Mutating a minibinder against deoxyribonucleoside 5-monophosphate phosphatase

Target sequence: MTWISTFTGRHFNYTAPSVDDVDIHDIAHHLSLINRFCGATHWPYSVAQHSIGASYLVPPEFAFEALMHDAHEAYVSDMMSPLKLLLPDYQRVENNVEVIVRLRYGLPLKTIYGHPRFCNTDF

Starting binder sequence: MSDEEFAEVIAAEAKRIIKASGRSKSREDVLAAIAIIYGGKLRGFSIRRRMRIFDKAADRILDDDDDDDDQ

The target was deoxyribonucleoside 5-monophosphate phosphatase from Enterobacteriaceae, possibly a single domain of it, and the binder was a three-helix protein of 71 residues. The site combined hydrophobic target residues, including Ile24, Ile52, Phe64 and Leu67, with polar ones such as His25, His29 and Arg104. All structures and binding outcomes here were computed, and none were measured. Each design was made from the best one so far, called the parent, and compared with it.

The first design carried A20S+E28L. Binder Ala20, in helix 1, had rested on target Pro60, while Glu28, in binder helix 2, had formed a salt bridge with target Arg104. Predicted binding was far worse than the parent's. No reliable binding pose emerged. Leucine cannot form a salt bridge, a plausible cause, although the more polar serine may have contributed.

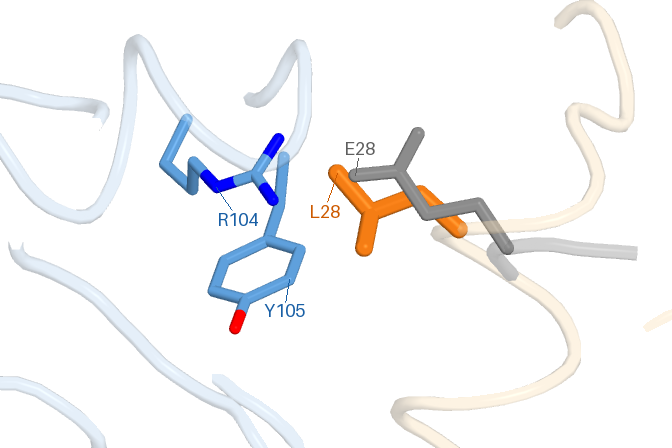
E28L beside target Arg104 and Tyr105, with the old side chain gray, the new one orange and target residues blue. Throughout, dashed lines are the polar contacts of just the one model drawn; only those that persist from model to model count as bonds in the text.

L31Y+G39A changed helix 2, where Leu31 had made no lasting contact and Gly39 had grazed target Ala28. Swapped into the parent, the pair greatly boosted predicted binding, and this design became the new parent. Binder Ala39 now sat against target Ala28, while Tyr31 only brushed target Ile24. Elsewhere, binder Ser21 gained a hydrogen bond to the backbone of target Phe64, though binder Ile36 and Arg43 lost some packing. Alanine may have filled a small gap and steadied the helix, but neither mutation was tested alone.

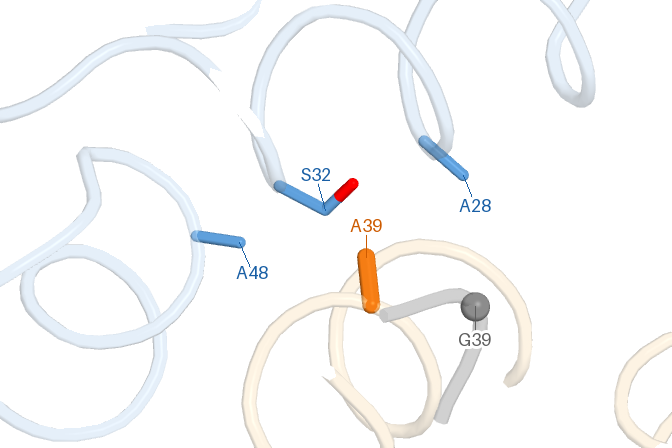
G39A with target Ala28, Ser32 and Ala48.

I37L+R50E replaced binder Ile37, which had packed from helix 2 against target Ile52 and Leu67, and binder Arg50, which had hydrogen-bonded from helix 3 to target His29. This variant was predicted to bind far worse. Leu37 kept the same target partners, but Glu50 merely skimmed target His25, and binder Ile17 lost touch with target Leu67. The missing hydrogen bond and reversed charge may have mattered, as may leucine's different branching.

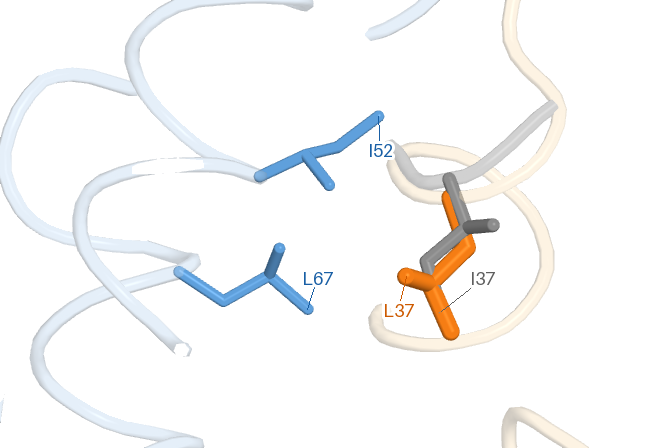
I37L with target Ile52 and Leu67.

Next came R23S+A35P. Binder Arg23, in the first loop, had lain against target Phe64 and hydrogen-bonded to the backbone of target Tyr105 and Gly106. Ala35, in helix 2, had touched target Ile24. Following these mutations, modelled binding was sharply reduced. The binder could not be placed with confidence. Serine is probably too short to replace arginine's bonds, and proline tends to disrupt a helix.

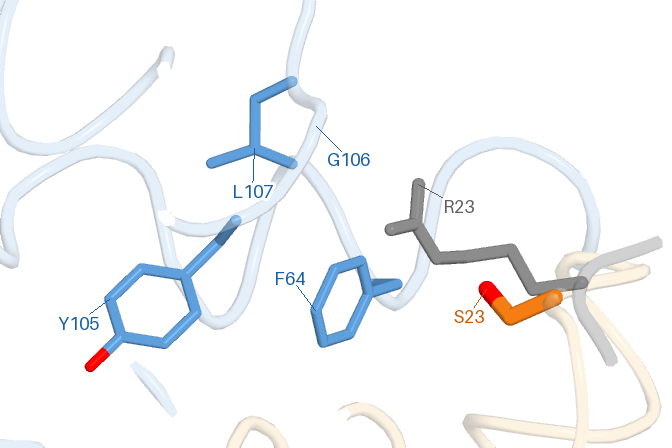
R23S with target Phe64, Tyr105, Gly106 and Leu107.

E28Y+A35M altered the binder's salt bridge partner for target Arg104 and its alanine against target Ile24. The predicted association seemed to deteriorate severely. With no dependable pose to inspect, loss of the negative charge was a reasonable suspect, though methionine's bulk could not be excluded.

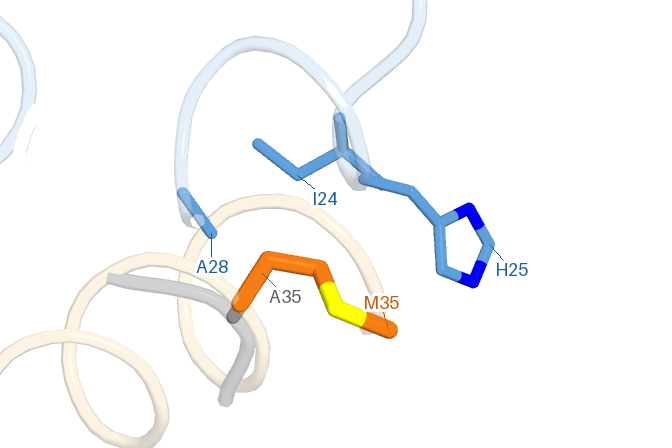
A35M with target Ile24, His25 and Ala28.

In I17V+D29N, the outgoing Ile17 of binder helix 1 had contacted target Ala63, Phe64 and Leu67, and Asp29 of helix 2 had leaned on target Phe64. The computed effect was favorable, and both mutations were carried forward. Binder Val17 kept the same partners, while Asn29 eased away from target Phe64. Hydrogen bonds appeared from binder Arg16 to target Ser55 and from binder Ser21 to the backbone of target Ala63. A smaller side chain may have let helix 1 settle closer, or removing a charge beside a hydrophobic patch may have helped.

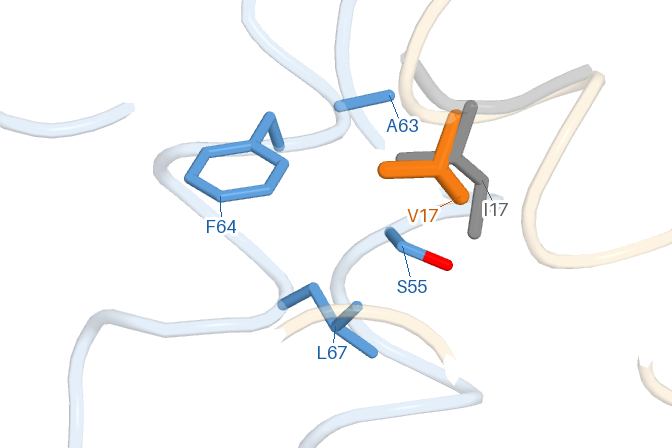
I17V with target Ser55, Ala63, Phe64 and Leu67.

E28N+A39I exchanged two residues of binder helix 2, the glutamate paired with target Arg104 and the alanine on target Ala28. Against the parent, predicted binding was far worse. No trustworthy pose was found. Asparagine is polar but uncharged, and isoleucine may have been too large for a space that accepted alanine.

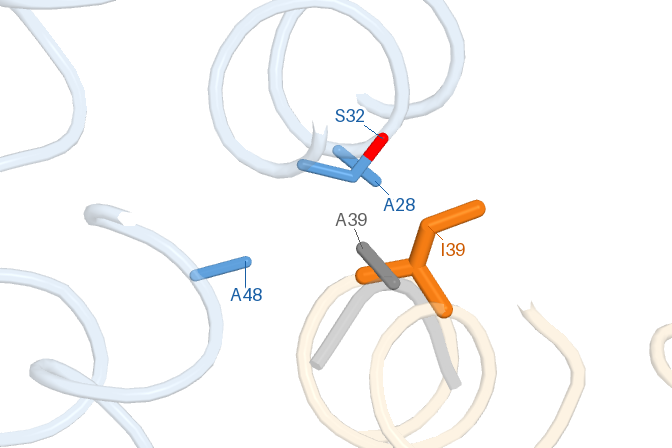
A39I with target Ala28, Ser32 and Ala48.

G40F+R43H involved binder Gly40, which had lightly touched target Ala48, Gln49 and Ile52 from helix 2, and binder Arg43, a loop residue that had hydrogen-bonded to target Asn35 and rested on target Pro44. The change strongly impaired modelled binding. Binder Phe40 packed against the glycine's former neighbors, but His43 only grazed target Ser32, and helix 1 lost contacts with target Ser55 and Phe64. The added packing apparently did not repay these losses.

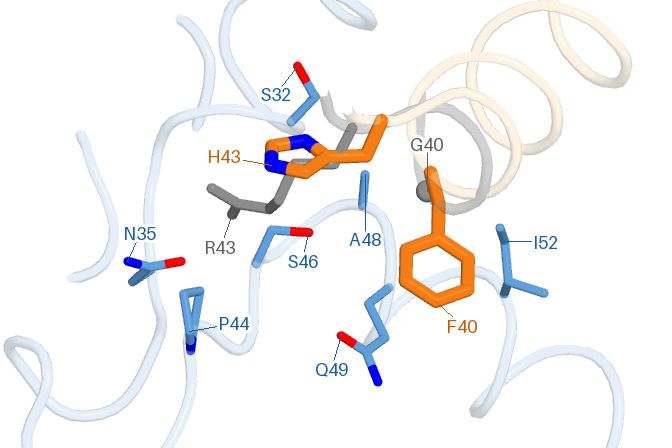
G40F+R43H with target Ser32, Asn35, Pro44, Ala48, Gln49 and Ile52.

A35M+F54N replaced the binder alanine on target Ile24 and the helix 3 phenylalanine on target His25. The resulting interface was predicted to bind far worse. Binder Met35 reached target Ile24, His25 and Ala28, and binder Ile36 gained packing, but Asn54 found no stable partner on the target. Methionine could therefore be accommodated, which made the lost aromatic contact a plausible cause without proving the methionine harmless.

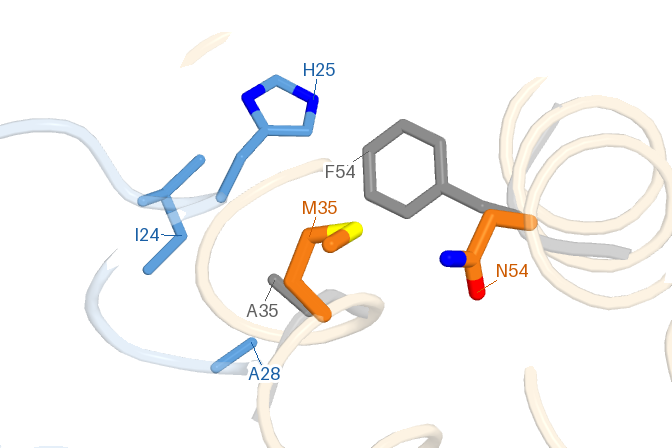
A35M+F54N with target Ile24, His25 and Ala28.

S21A+Y31I followed. Ser21, in binder helix 1, had hydrogen-bonded to the backbone of target Ala63 and Phe64, whereas binder Tyr31 had only skimmed target Ile24. After this change, predicted binding was reduced. The pose shifted, leaving both new side chains in marginal contact. Helix 2 gained some packing, but helix 1 lost interactions with target Ser55, Tyr56 and Pro60, suggesting that the serine hydroxyl had helped position it.

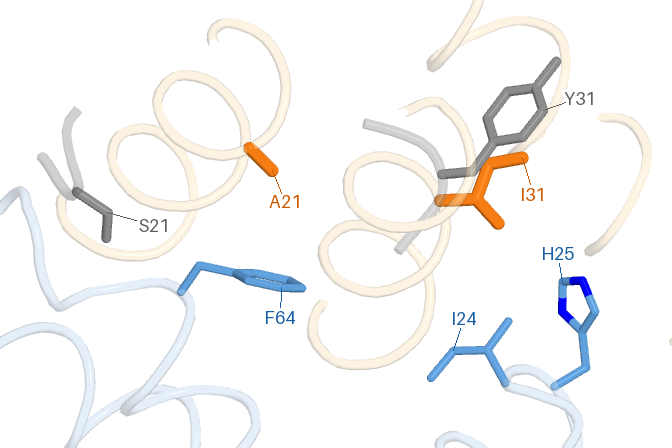
S21A+Y31I with target Ile24, His25 and Phe64, the old binder overlaid on the new pose.

E28F+A32I changed the binder glutamate facing target Arg104 along with Ala32, which had nestled from helix 2 among target Ile24, Met68 and Tyr105. The modelled association appeared to weaken greatly. No convincing pose remained, as in every design that replaced binder Glu28. That pattern pointed to the salt bridge, though a second mutation was always present, and here isoleucine could have crowded a tight space.

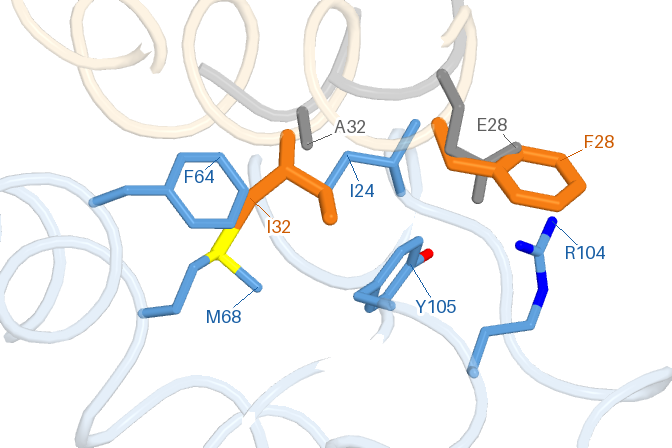
E28F+A32I with target Ile24, Phe64, Met68, Arg104 and Tyr105.

S21R+I36L replaced the binder serine bonded to the target backbone and the helix 2 isoleucine lying on target Leu67 and Met68. The computed effect was highly unfavorable. In a shifted pose, binder Arg21 made no lasting contact, Leu36 met target Ala28 and Leu67, and helix 1 lost its hydrogen bonds to target Ser55 and Tyr56. Both replacements of binder Ser21 had thus come with a displaced binder, consistent with an anchoring role.

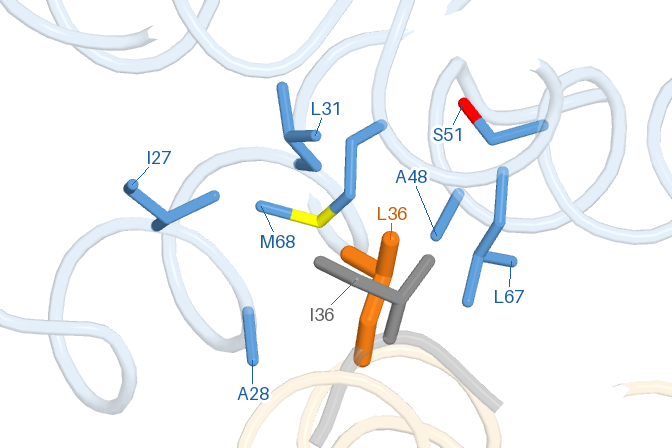
I36L with target residues including Ala28, Leu67 and Met68.

I34T+G44H altered binder helix 2 and the loop after it, at positions with no persistent target contact. Predicted binding was better than the parent's, and this design became the parent. Neither new residue engaged the target steadily, so the contacts did not explain the gain.

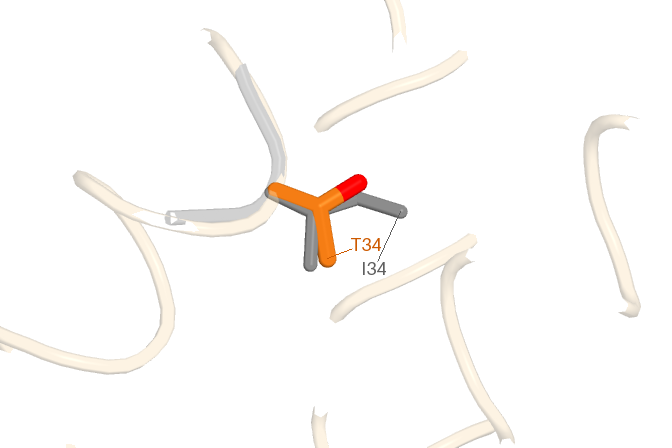
I34T, with no target residue near enough to draw.

I47P+D59N lay in binder helix 3, where Ile47 had packed against target Phe7 and His29 and Asp59 had lacked a regular target partner. The swap left predicted binding about the same, and the parent was retained. Binder Pro47 kept only the contact with target Phe7, and binder Asn59 stayed unengaged. Proline may have been tolerated because it sat near the start of the helix.

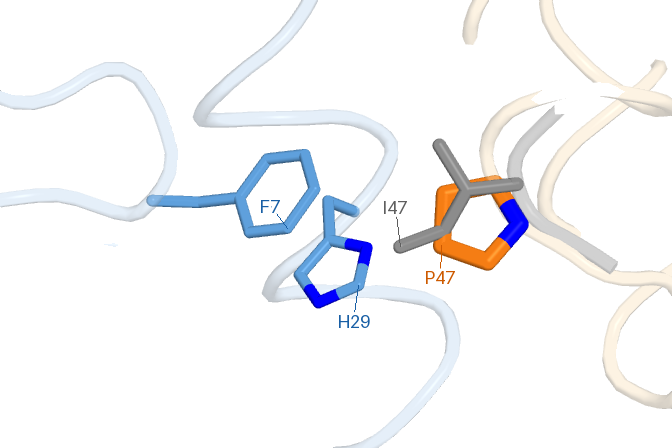
I47P with target Phe7 and His29.

E4D+K19R changed two helix 1 residues that had made no consistent contact with the target. This variant was expected to bind much as the parent did, and it was not kept. Both new residues preserved their charges and stayed out of the interface, which probably accounted for the result.

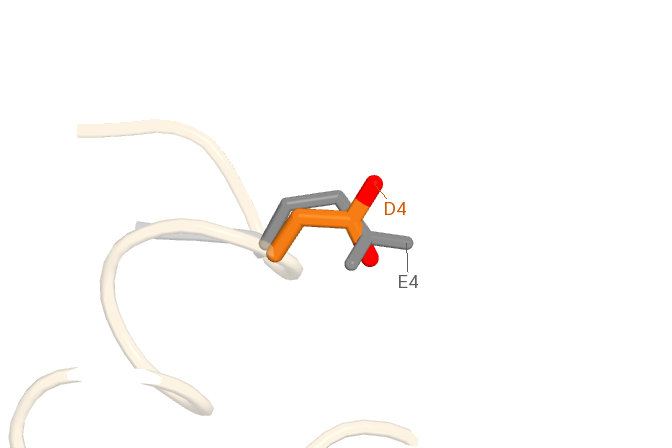
E4D, with no target residue within drawing distance.

I18L+I47P replaced binder Ile18, which had brushed target Phe64 from helix 1, and binder Ile47, which had rested on target Phe7 and His29. Modelled binding was essentially unaltered, so the parent stayed. Binder Leu18 packed more fully on target Phe64, while Pro47 again touched only target Phe7. These small packing differences apparently mattered little.

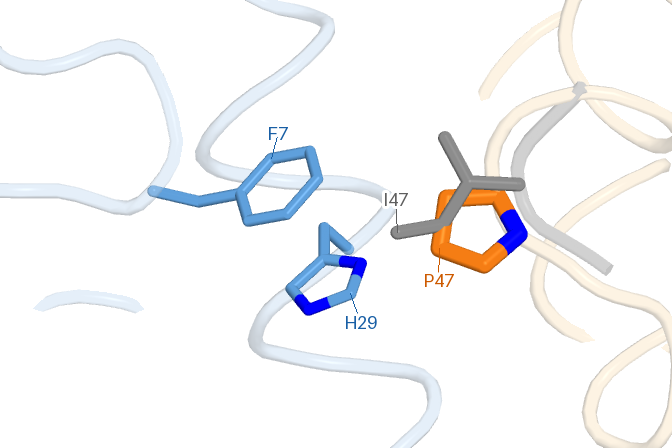
I47P beside target Phe7 and His29.

The best design overall carried I17V+D29N+L31Y+I34T+G39A+G44H. It was predicted to bind far better than the starting binder, and its interface was modelled with confidence.

Final binder sequence: MSDEEFAEVIAAEAKRVIKASGRSKSRENVYAATAIIYAGKLRHFSIRRRMRIFDKAADRILDDDDDDDDQ

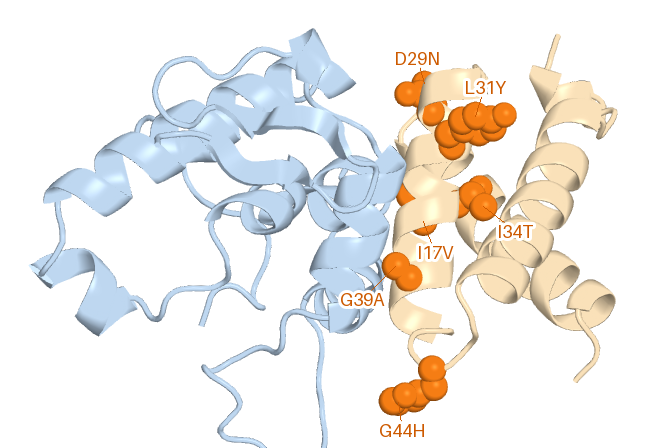
The final complex, with the target pale blue, the binder pale orange and side chains that differ from the start shown as orange spheres.

The predictions favored a binder that covered the target's hydrophobic surface with modest side chains: alanines at binder positions 32, 35 and 39 against target Ile24 and Ala28, and branched Val17, Ile36 and Ile37 around target Leu67. Around this core, they favored keeping an acidic Glu28 for target Arg104, a small hydrogen-bonding Ser21 and a long Arg23 for the target backbone, Arg43 and Arg50 for target Asn35 and His29, and an aromatic Phe54 on target His25. Binder positions 4, 18, 19, 47 and 59 tolerated the changes tried. Because mutations came in pairs, these individual roles remained inferences. The changes that the predictions argued against were removing the polar anchors, adding bulk at binder positions 32, 35, 39 or 40, and placing proline in the middle of helix 2.